A phenylalanine on one strand of a HIT domain-containing protein offers its aromatic ring as a landmark for a binder. Nearby, a helix ends in leucine and serine and runs into a loop that contains glycine, glutamate and proline. This is the site addressed here by a nanobody (VHH), whose residues are numbered sequentially along the chain. All the structures and outcomes that follow are computed, and none has been measured.

Target sequence: MPNNFTITLFSQMEHKALSPCERAPQETGFYLQPLRFDYLYNPIGMNMAEETLFERILSGEIPSHTIGSGEGWFAFLDIFPRREGHTLVIPTTPVQRMTELSEVERSNLMNGVVSVQALLSKYFDTRDFTIIVHDGPLAGQEIPHVHVHVLPRTNGDSGSTLAAMWPHSPIGEPDHDALGLLASTITKVV

Starting nanobody: QVQLVESGGGLVQAGGSLRLSCAVSGRTDDIFSVGWFRQAPGKEREFVATIVVIVDKPLYADSVKGRFTISRDTAKNMVFLQMNSLKIEDTALYYCAVLANLNLAMVRDPEDYDYWGQGTQVTVSS

This is the structural model for those sequences.
């Protein structure tokens, strides 16, 4: 288990242990989400002795709304999406910074990004994406594991300002029903 | 489709060892994990061990940690469960299972596994 900062964060989100401790499809574990837990990232962002949330997702110990996986990469929907379809693409190597990845690992990660773009392009009927890496805690990295944000852009979605590139997440609890439907629809290819 | 065939079950005395094998065939490129579950008479199917393919990481139930080891032979599409220091309470029908649809799935939960073998009986006698 994480240190007491993580326990404090779990207590805040453990209002009802909101389905997190209940078995899937009980969905109890899904209320332990990183964007509502910025206190967790501040105190333990440099604690390399503990598994990160993303390592637990990679091992299947924490479920995800999975979009795809391949050699060296894994992709899933952000549960506090900045835009509909907001996808995280992560390397399977659990390192905090882009510079800690080998050339091959960086290439594999980018192959994952392109694969995700292809899936999102079909569903959202767009070729335009905002792609962002917050590389390190001062840059806004909340989980110390490299992750690439892929946000599909569509007509009428508020233009090309910096605020439009990284809009506010929805307020409140994650909508796991909507996220699950979206993930299943995006990944079902005939 | 994925097909699973378990083998290696049998009768063994407490303290003994047994090695279960699972041959995995069919469409294997989308497998996330291959796991072992067991069901004793009158009980629910319970998690024993799984190996998560993308990170080559084994996970174990607390009751078997240190005694059981899961491993893969990727070239032969085989998954093994080495069971040491067997106890009478390990007596069960052991199932191999594959998790392929990872959306909202948890590798420790039998209800999230998509494909199942027929099972192989392990009986531990005193």
């Amino acid at each position: 288990m994480p240190n007491n900062f993580t326990i404090t964060l779990f207590s805040q989100m453990e209002h009802k242990a909101l389905s997190p401790c209940e078995r899937a499809p009980q969905e109890t574990g899904f209320y332990l989400q990183p964007l509502r837990f910025d206190y967790l990232y501040n105190p333990i962002g440099m604690n390399m002795a503990e598994e990160t949330l993303f390592e637990r997702i990679l091992s299947g110990e924490i479920p995800s709304h999975t979009i795809g996986s391949g050699e060296g990469w894994f992709a899933f929907l952000d549960i506090f999406p900045r835009r509909e379809g907001h996808t995280l693409v992560i390397p399977t190597t659990p390192v905090q910074r882009m510079t800690e990845l080998s050339e091959v690992e960086r290439s594999n990660l980018m192959n994952g990004v392109v694969s995700v773009q292809a899936l999102l392009s079909k569903y959202f009927d767009t070729r335009d994406f905002t792609i962002i890496v917050h590389d390190g805690p001062l840059a806004g990295q909340e989980i110390p594991h490299v992750h690439v944000h892929v946000l599909p852009r569509t007509n009428g979605d508020s233009g090309s300002t910096l605020a439009a590139m990284w809009p506010h997440s929805p307020i409140g609890e994650p909508d796991h029903d909507a996220l699950g439907l979206l993930a299943s629809t995006i990944t079902k290819v005939v | 489709q994925v097909q699973l065939v378990e083998s290696g079950g049998g009768l063994v005395q407490a303290g003994g060892s047994l090695r279960l094998s699972c041959a995995v065939s069919g469409r294997t490129d989308d497998i996330f994990s291959v796991g072992w579950f067991r069901q004793a008479p009158g009980k629910e199917r319970e998690f024993v061990a799984t190996i998560v393919v993308i990170v080559d990481k084994p996970l174990y139930a607390d009751s078997v940690k240190g005694r059981f080891t899961i491993s893969r032979d990727t070239a032969k599409n085989m998954v093994f469960l080495q069971m040491n220091s067997l106890k009478i309470e390990d007596t069960a029908l052991y199932y191999c299972a594959v998790l392929a649809n990872l959306n909202l799935a948890m590798v420790r939960d039998p209800e999230d596994y998509d494909y199942w073998g027929q099972g192989t009986q392990v009986t531990v006698s005193s």

The starting design meets the target's landmark, Phe74, with its own Phe32 in CDR1 and Leu102 in CDR3. CDR2 lies against the target's Glu51, Ser59, Glu61 and Thr92, while CDR3 follows the target's loop from Gly60 to Thr66. Each candidate is made from the current lead and compared with it, beginning with this design.

## Candidate 1: K57L

With K57L in CDR2, the modelled interface deteriorates sharply. The binder's Lys57 forms a salt bridge with the target's Glu51 and rests against Ser59. Leucine keeps a hydrocarbon chain but lacks the charge, and the mutant cannot be placed reliably on the target. The lost charge pair is the likely cause.

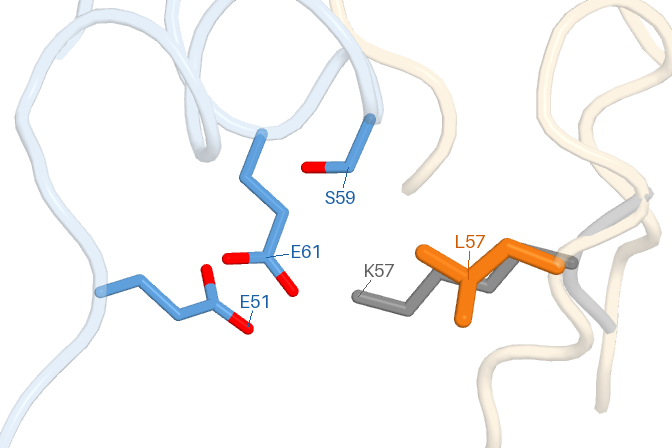
K57L is shown near the target's Glu51, Ser59 and Glu61, with the old side chain gray, the new one orange and target residues blue. Dashes in these pictures mark polar contacts in a single prediction; a bond that most other predictions lack is treated as absent in the text.

## Candidate 2: V52W

V52W is predicted to be highly damaging. The binder's Val52, in CDR2, makes a compact contact with the target's Ser59, whereas the tryptophan variant has no dependable bound position. An indole ring probably needs more room than this spot allows.

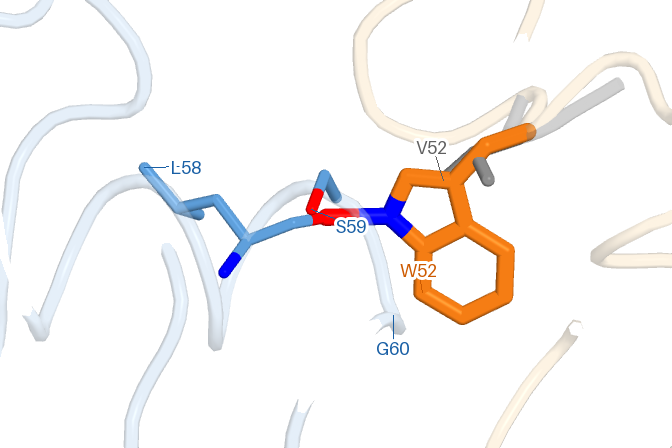
V52W is shown with the target's Leu58, Ser59 and Gly60.

## Candidate 3: V107S

The CDR3 mutation V107S is expected to hurt. The binder's Val107 lies against the target's Gly60, and their backbones share a hydrogen bond. Serine could in principle keep that bond, yet the binding mode becomes uncertain, suggesting that valine's nonpolar side chain also matters.

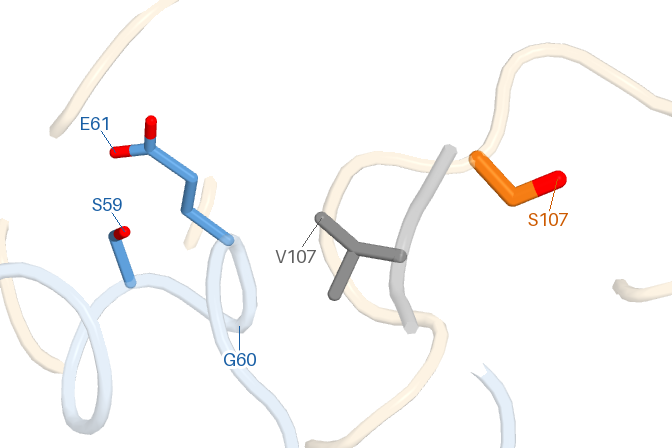
V107S appears beside the target's Ser59, Gly60 and Glu61.

## Candidate 4: K57N/D109M

K57N/D109M is predicted to bind far more weakly. Asparagine cannot reproduce the salt bridge from Lys57 to the target's Glu51, while the binder's Asp109, in CDR3, has no consistent partner in the current lead. No clear arrangement emerges for the variant. The result agrees with K57L, although D109M may contribute.

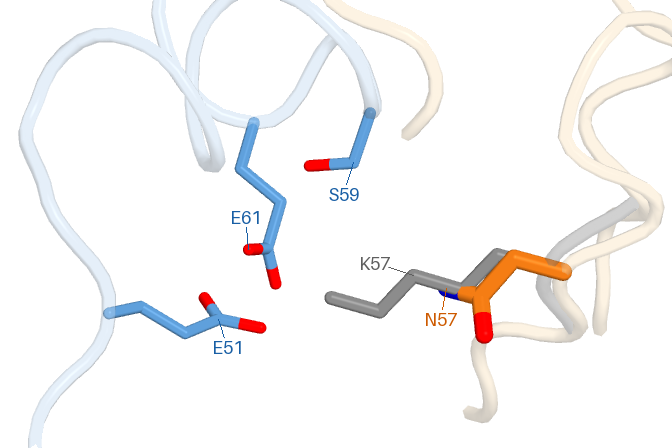
K57N is shown near the target's Glu51, Ser59 and Glu61, with the variant laid onto the earlier design's pose.

## Candidate 5: V52H/V107P

The modelled interface deteriorates severely with V52H/V107P. Histidine brings a polar ring to where Val52 meets the target's Ser59. Proline lacks a backbone NH and restricts the loop, which could disturb the pairing of position 107 with the target's Gly60. The complex is no longer well defined, and either mutation could be responsible.

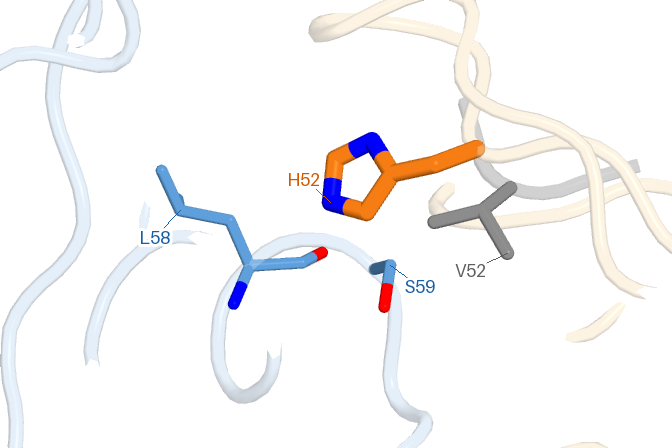
V52H is drawn with the target's Leu58 and Ser59.

## Candidate 6: I54R/M106R

I54R/M106R is expected to hurt badly. In the current lead, Ile54 of CDR2 touches the target's Thr92, and Met106 of CDR3 touches Pro63. Both nonpolar side chains become long and charged, and the nanobody finds no convincing placement. This pair alone cannot show which arginine is the problem.

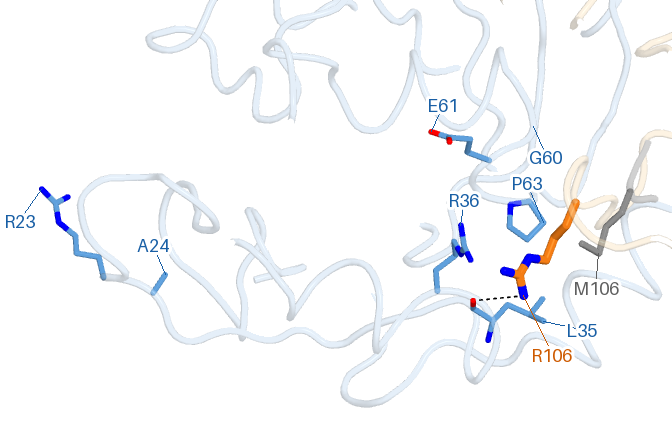
M106R is shown with the target's Arg23, Ala24, Leu35, Arg36, Gly60, Glu61 and Pro63.

## Candidate 7: V107T

V107T is predicted to be very damaging. Threonine has nearly valine's shape, with a hydroxyl in place of one methyl, yet the fit against the target's Gly60 gives way to an uncertain binding mode. Together with V107S, this suggests that polarity is unwelcome here. The contacts do not explain why threonine fares so badly.

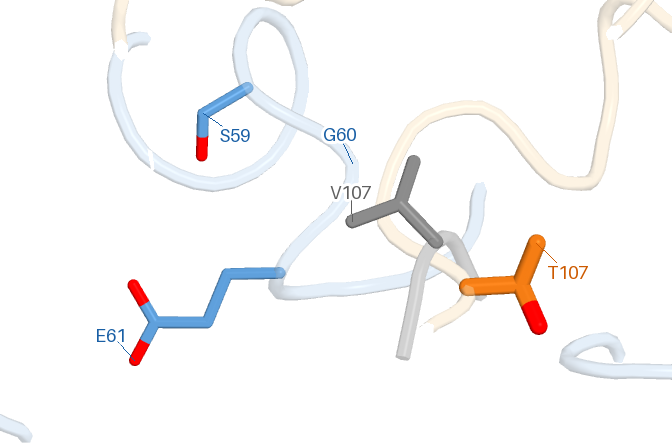
V107T is drawn beside the target's Ser59, Gly60 and Glu61.

## Candidate 8: L59N

With L59N in CDR2, the nanobody is predicted to bind more weakly. Its Leu59 leans on the target's Glu61, and the shorter, polar asparagine leaves the complex poorly defined. Glutamate has a hydrocarbon stem as well as a charged tip, so leucine may be supplying useful nonpolar contact.

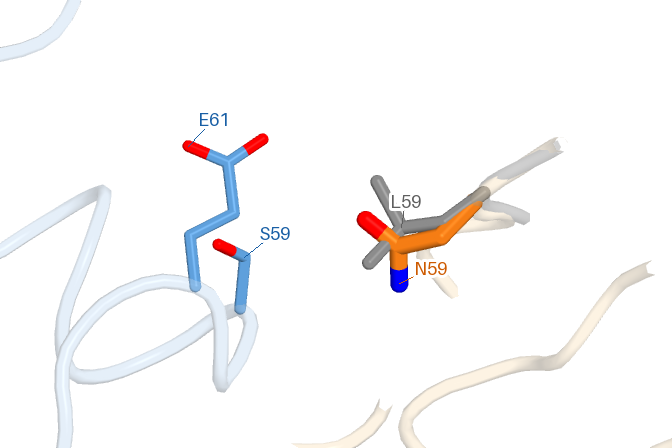
L59N appears with the target's Ser59 and Glu61.

## Candidate 9: I54V/E111F

I54V/E111F makes the modelled interface deteriorate greatly. Valine shortens the side chain that meets the target's Thr92, and phenylalanine replaces Glu111, a CDR3 residue with no lasting target contact. The variant has no trustworthy placement. Lost reach or an altered CDR3 could each account for this.

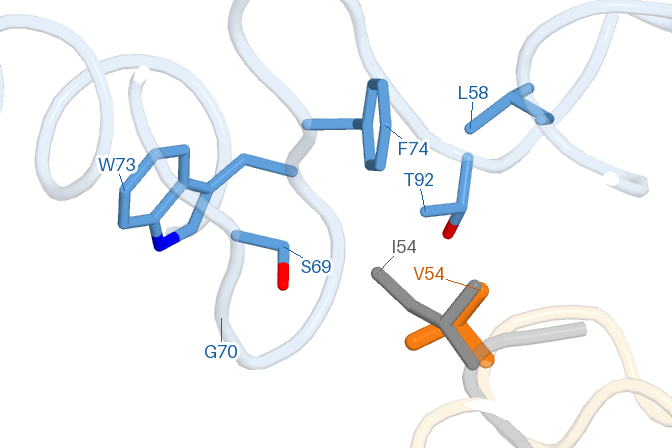
I54V is shown among the target's Leu58, Ser69, Gly70, Trp73, Phe74 and Thr92.

## Candidate 10: I54L

With I54L, the modelled interface improves greatly. The binder's Ile54 touches the target's Thr92, while Leu54 keeps that contact and also meets Phe74. The two side chains are isomers, but leucine branches farther from the backbone, which probably seats it better against the ring. This becomes the current lead.

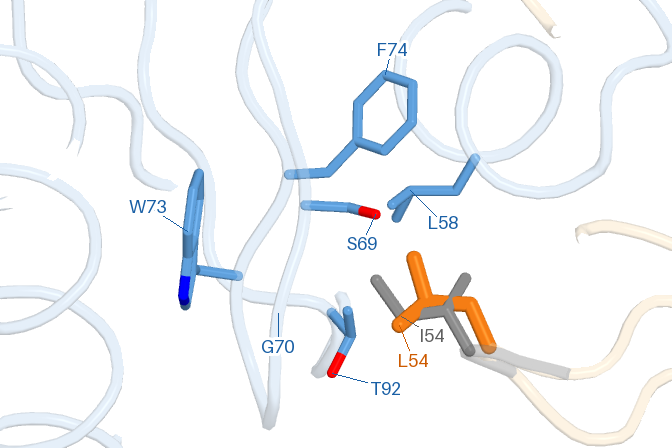
I54L is shown among the target's Leu58, Ser69, Gly70, Trp73, Phe74 and Thr92.

## Candidate 11: V55I

The neighbouring CDR2 mutation V55I is predicted to be advantageous. In the current lead, Val55 contacts the target's Thr92, and the extra carbon of isoleucine extends this to Leu58 and Ser59 at the helix end.

CDR3 also gains contacts: the backbone of Leu104 hydrogen-bonds to the target's Arg36, its side chain meets the target's Phe37, and the binder's Asp112 forms a salt bridge with Arg36. The benefit may therefore combine fuller local contact with a wider adjustment. V55I joins I54L in the current lead.

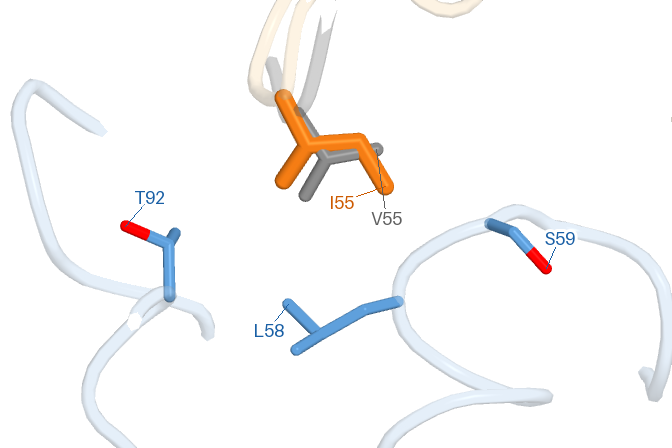
V55I is drawn with the target's Leu58, Ser59 and Thr92.

## Candidate 12: I55N/M106W

I55N/M106W is predicted to bind much more weakly. Asparagine puts a polar amide where Ile55 covers the target's Leu58, Ser59 and Thr92, and tryptophan puts a rigid ring where flexible Met106 meets Pro63. The bound position becomes unclear. Lost nonpolar contact and crowding are both plausible, but cannot be separated.

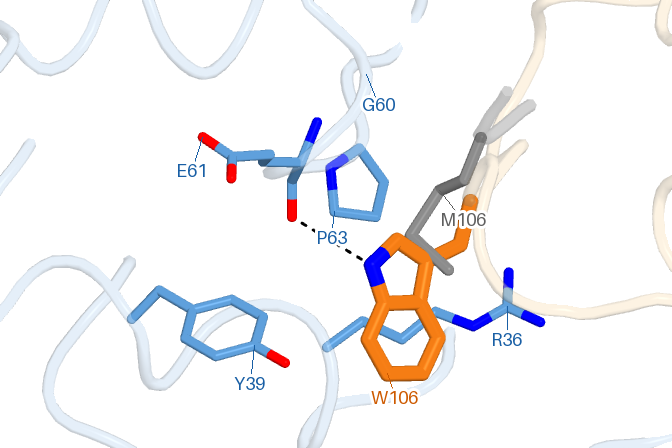
M106W appears with the target's Arg36, Tyr39, Gly60, Glu61 and Pro63.

## Candidate 13: L54I/N101F

L54I/N101F is expected to hurt. The restored Ile54 touches the target's Phe74 and Thr92, just as leucine does, and position 101 in CDR3 makes no persistent contact as either residue. The contacts therefore do not explain the decline. It fits the earlier preference for leucine's shape, though N101F may share the blame.

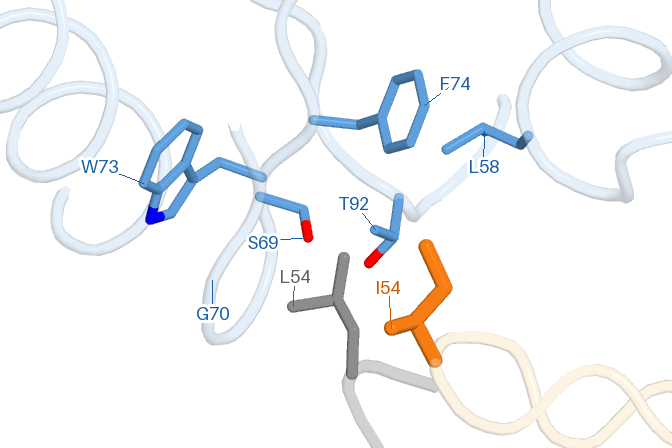
L54I is shown among the target's Leu58, Ser69, Gly70, Trp73, Phe74 and Thr92.

## Candidate 14: L59R

With L59R, the modelled interface deteriorates. Like Leu59, the binder's Arg59 lies along the target's Glu61, and it adds salt bridges to Glu51 and Glu61 and a hydrogen bond to Ser59. The binder's Arg108 also settles against Glu61.

These gains do not account for the outcome. Charged and polar groups must shed water to pair up, and that cost may outweigh the new bonds. As with L59N, leucine is preferred to a more polar replacement.

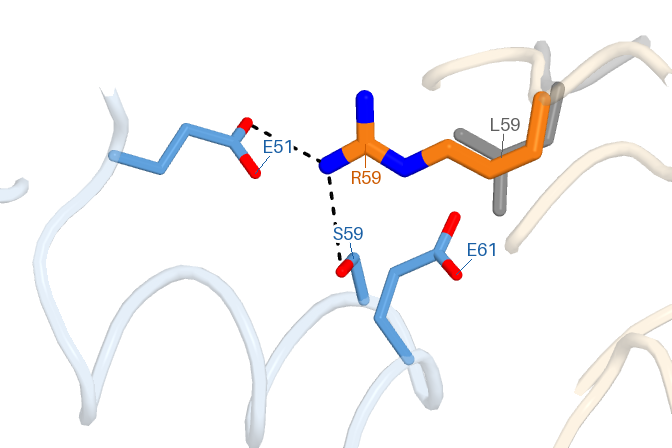
L59R is drawn with the target's Glu51, Ser59 and Glu61.

## Candidate 15: L104G/R108G

L104G/R108G, both in CDR3, is predicted to bind more tightly. Gly104 gives up leucine's contacts with the target's Phe37 and His65 but keeps the backbone hydrogen bonds to Arg36 and Ser64. Gly108 loses arginine's salt bridge to the target's Glu61 and finds no regular partner.

Lost contacts cannot by themselves explain a gain. Glycine permits backbone angles that other residues resist, so CDR3 may lie more comfortably along the target. Neither mutation can be credited alone, and both enter the current lead.

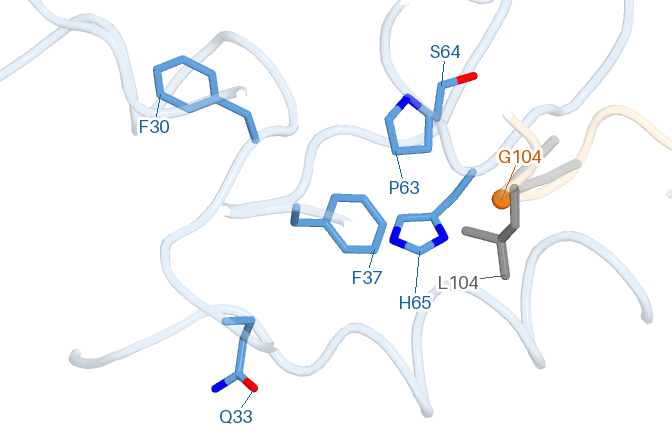
L104G is shown with the target's Phe30, Gln33, Phe37, Pro63, Ser64 and His65.

## Candidate 16: M106R

M106R is predicted to be tolerated, with essentially no change. The binder's Met106 now touches the target's Arg36, Ile62 and Pro63, whereas arginine keeps Pro63 and trades the others for Tyr31. Its flexible stem probably stands in for methionine. This casts suspicion on I54R in candidate 6, although the background differs. The current lead keeps Met106.

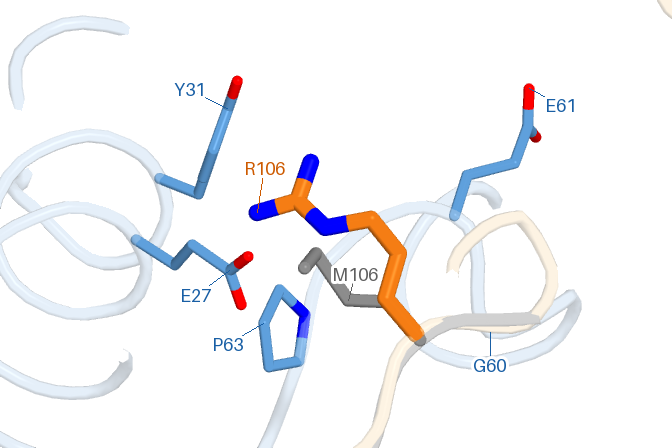
M106R is shown near the target's Glu27, Tyr31, Gly60, Glu61 and Pro63, with the old binder laid onto the new pose.

## Candidate 17: M106R/Y113I

M106R/Y113I leaves the modelled interface about as good as before. The binder's Arg106 again retains the target's Pro63, this time with Glu61 in place of Arg36 and Ile62. Position 113 in CDR3 has no stable target contact as tyrosine or isoleucine, which may explain why it matters little. Neither mutation is kept.

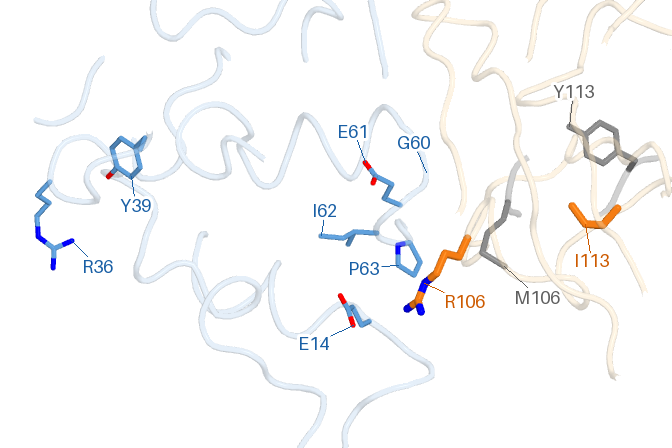
M106R/Y113I is shown with the target's Glu14, Arg36, Tyr39, Gly60, Glu61, Ile62 and Pro63.

## What the target wants

The best design overall is candidate 15, carrying I54L/V55I/L104G/R108G. It is predicted to bind far more tightly than the starting nanobody, and its modelled interface is well defined.

Final sequence: QVQLVESGGGLVQAGGSLRLSCAVSGRTDDIFSVGWFRQAPGKEREFVATIVVLIDKPLYADSVKGRFTISRDTAKNMVFLQMNSLKIEDTALYYCAVLANLNGAMVGDPEDYDYWGQGTQVTVSS

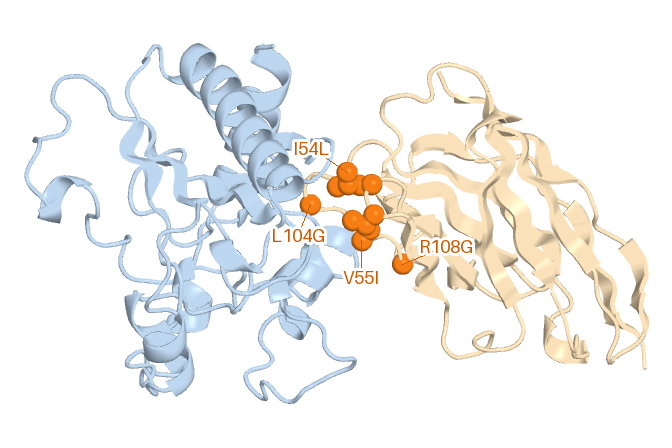
The whole final complex shows the target in pale blue and the binder in pale orange, with side chains that differ from the start as orange spheres.

The predictions favor closely fitted aliphatic side chains in CDR2: leucine at 54 against the target's Phe74 and Thr92, isoleucine at 55 across Leu58, Ser59 and Thr92, a small valine at 52 against Ser59, and leucine at 59 along Glu61. They also favor keeping the positive charge of the binder's Lys57 opposite the target's Glu51.

In CDR3, the favored arrangement relies on hydrogen bonds from the binder's backbone, with Gly104 paired to the target's Arg36 and Ser64, and Val107 to Gly60. The glycines at 104 and 108 are favored as a pair. Position 106 accepts a long, flexible methionine or arginine over the target's Pro63, and the binder's Asp109 and Asp112 form salt bridges with Arg36. The binder's Phe32 against Ser59 and Gly60, Leu102 against Thr66 and Phe74, and Asn103 bonded to the backbone of Gly180 complete the modelled interface, though none of these is varied.

The predictions argue against bulky rings at binder position 52, removal of the charge at 57, and polar replacements at 59 or 107, even when a replacement adds salt bridges.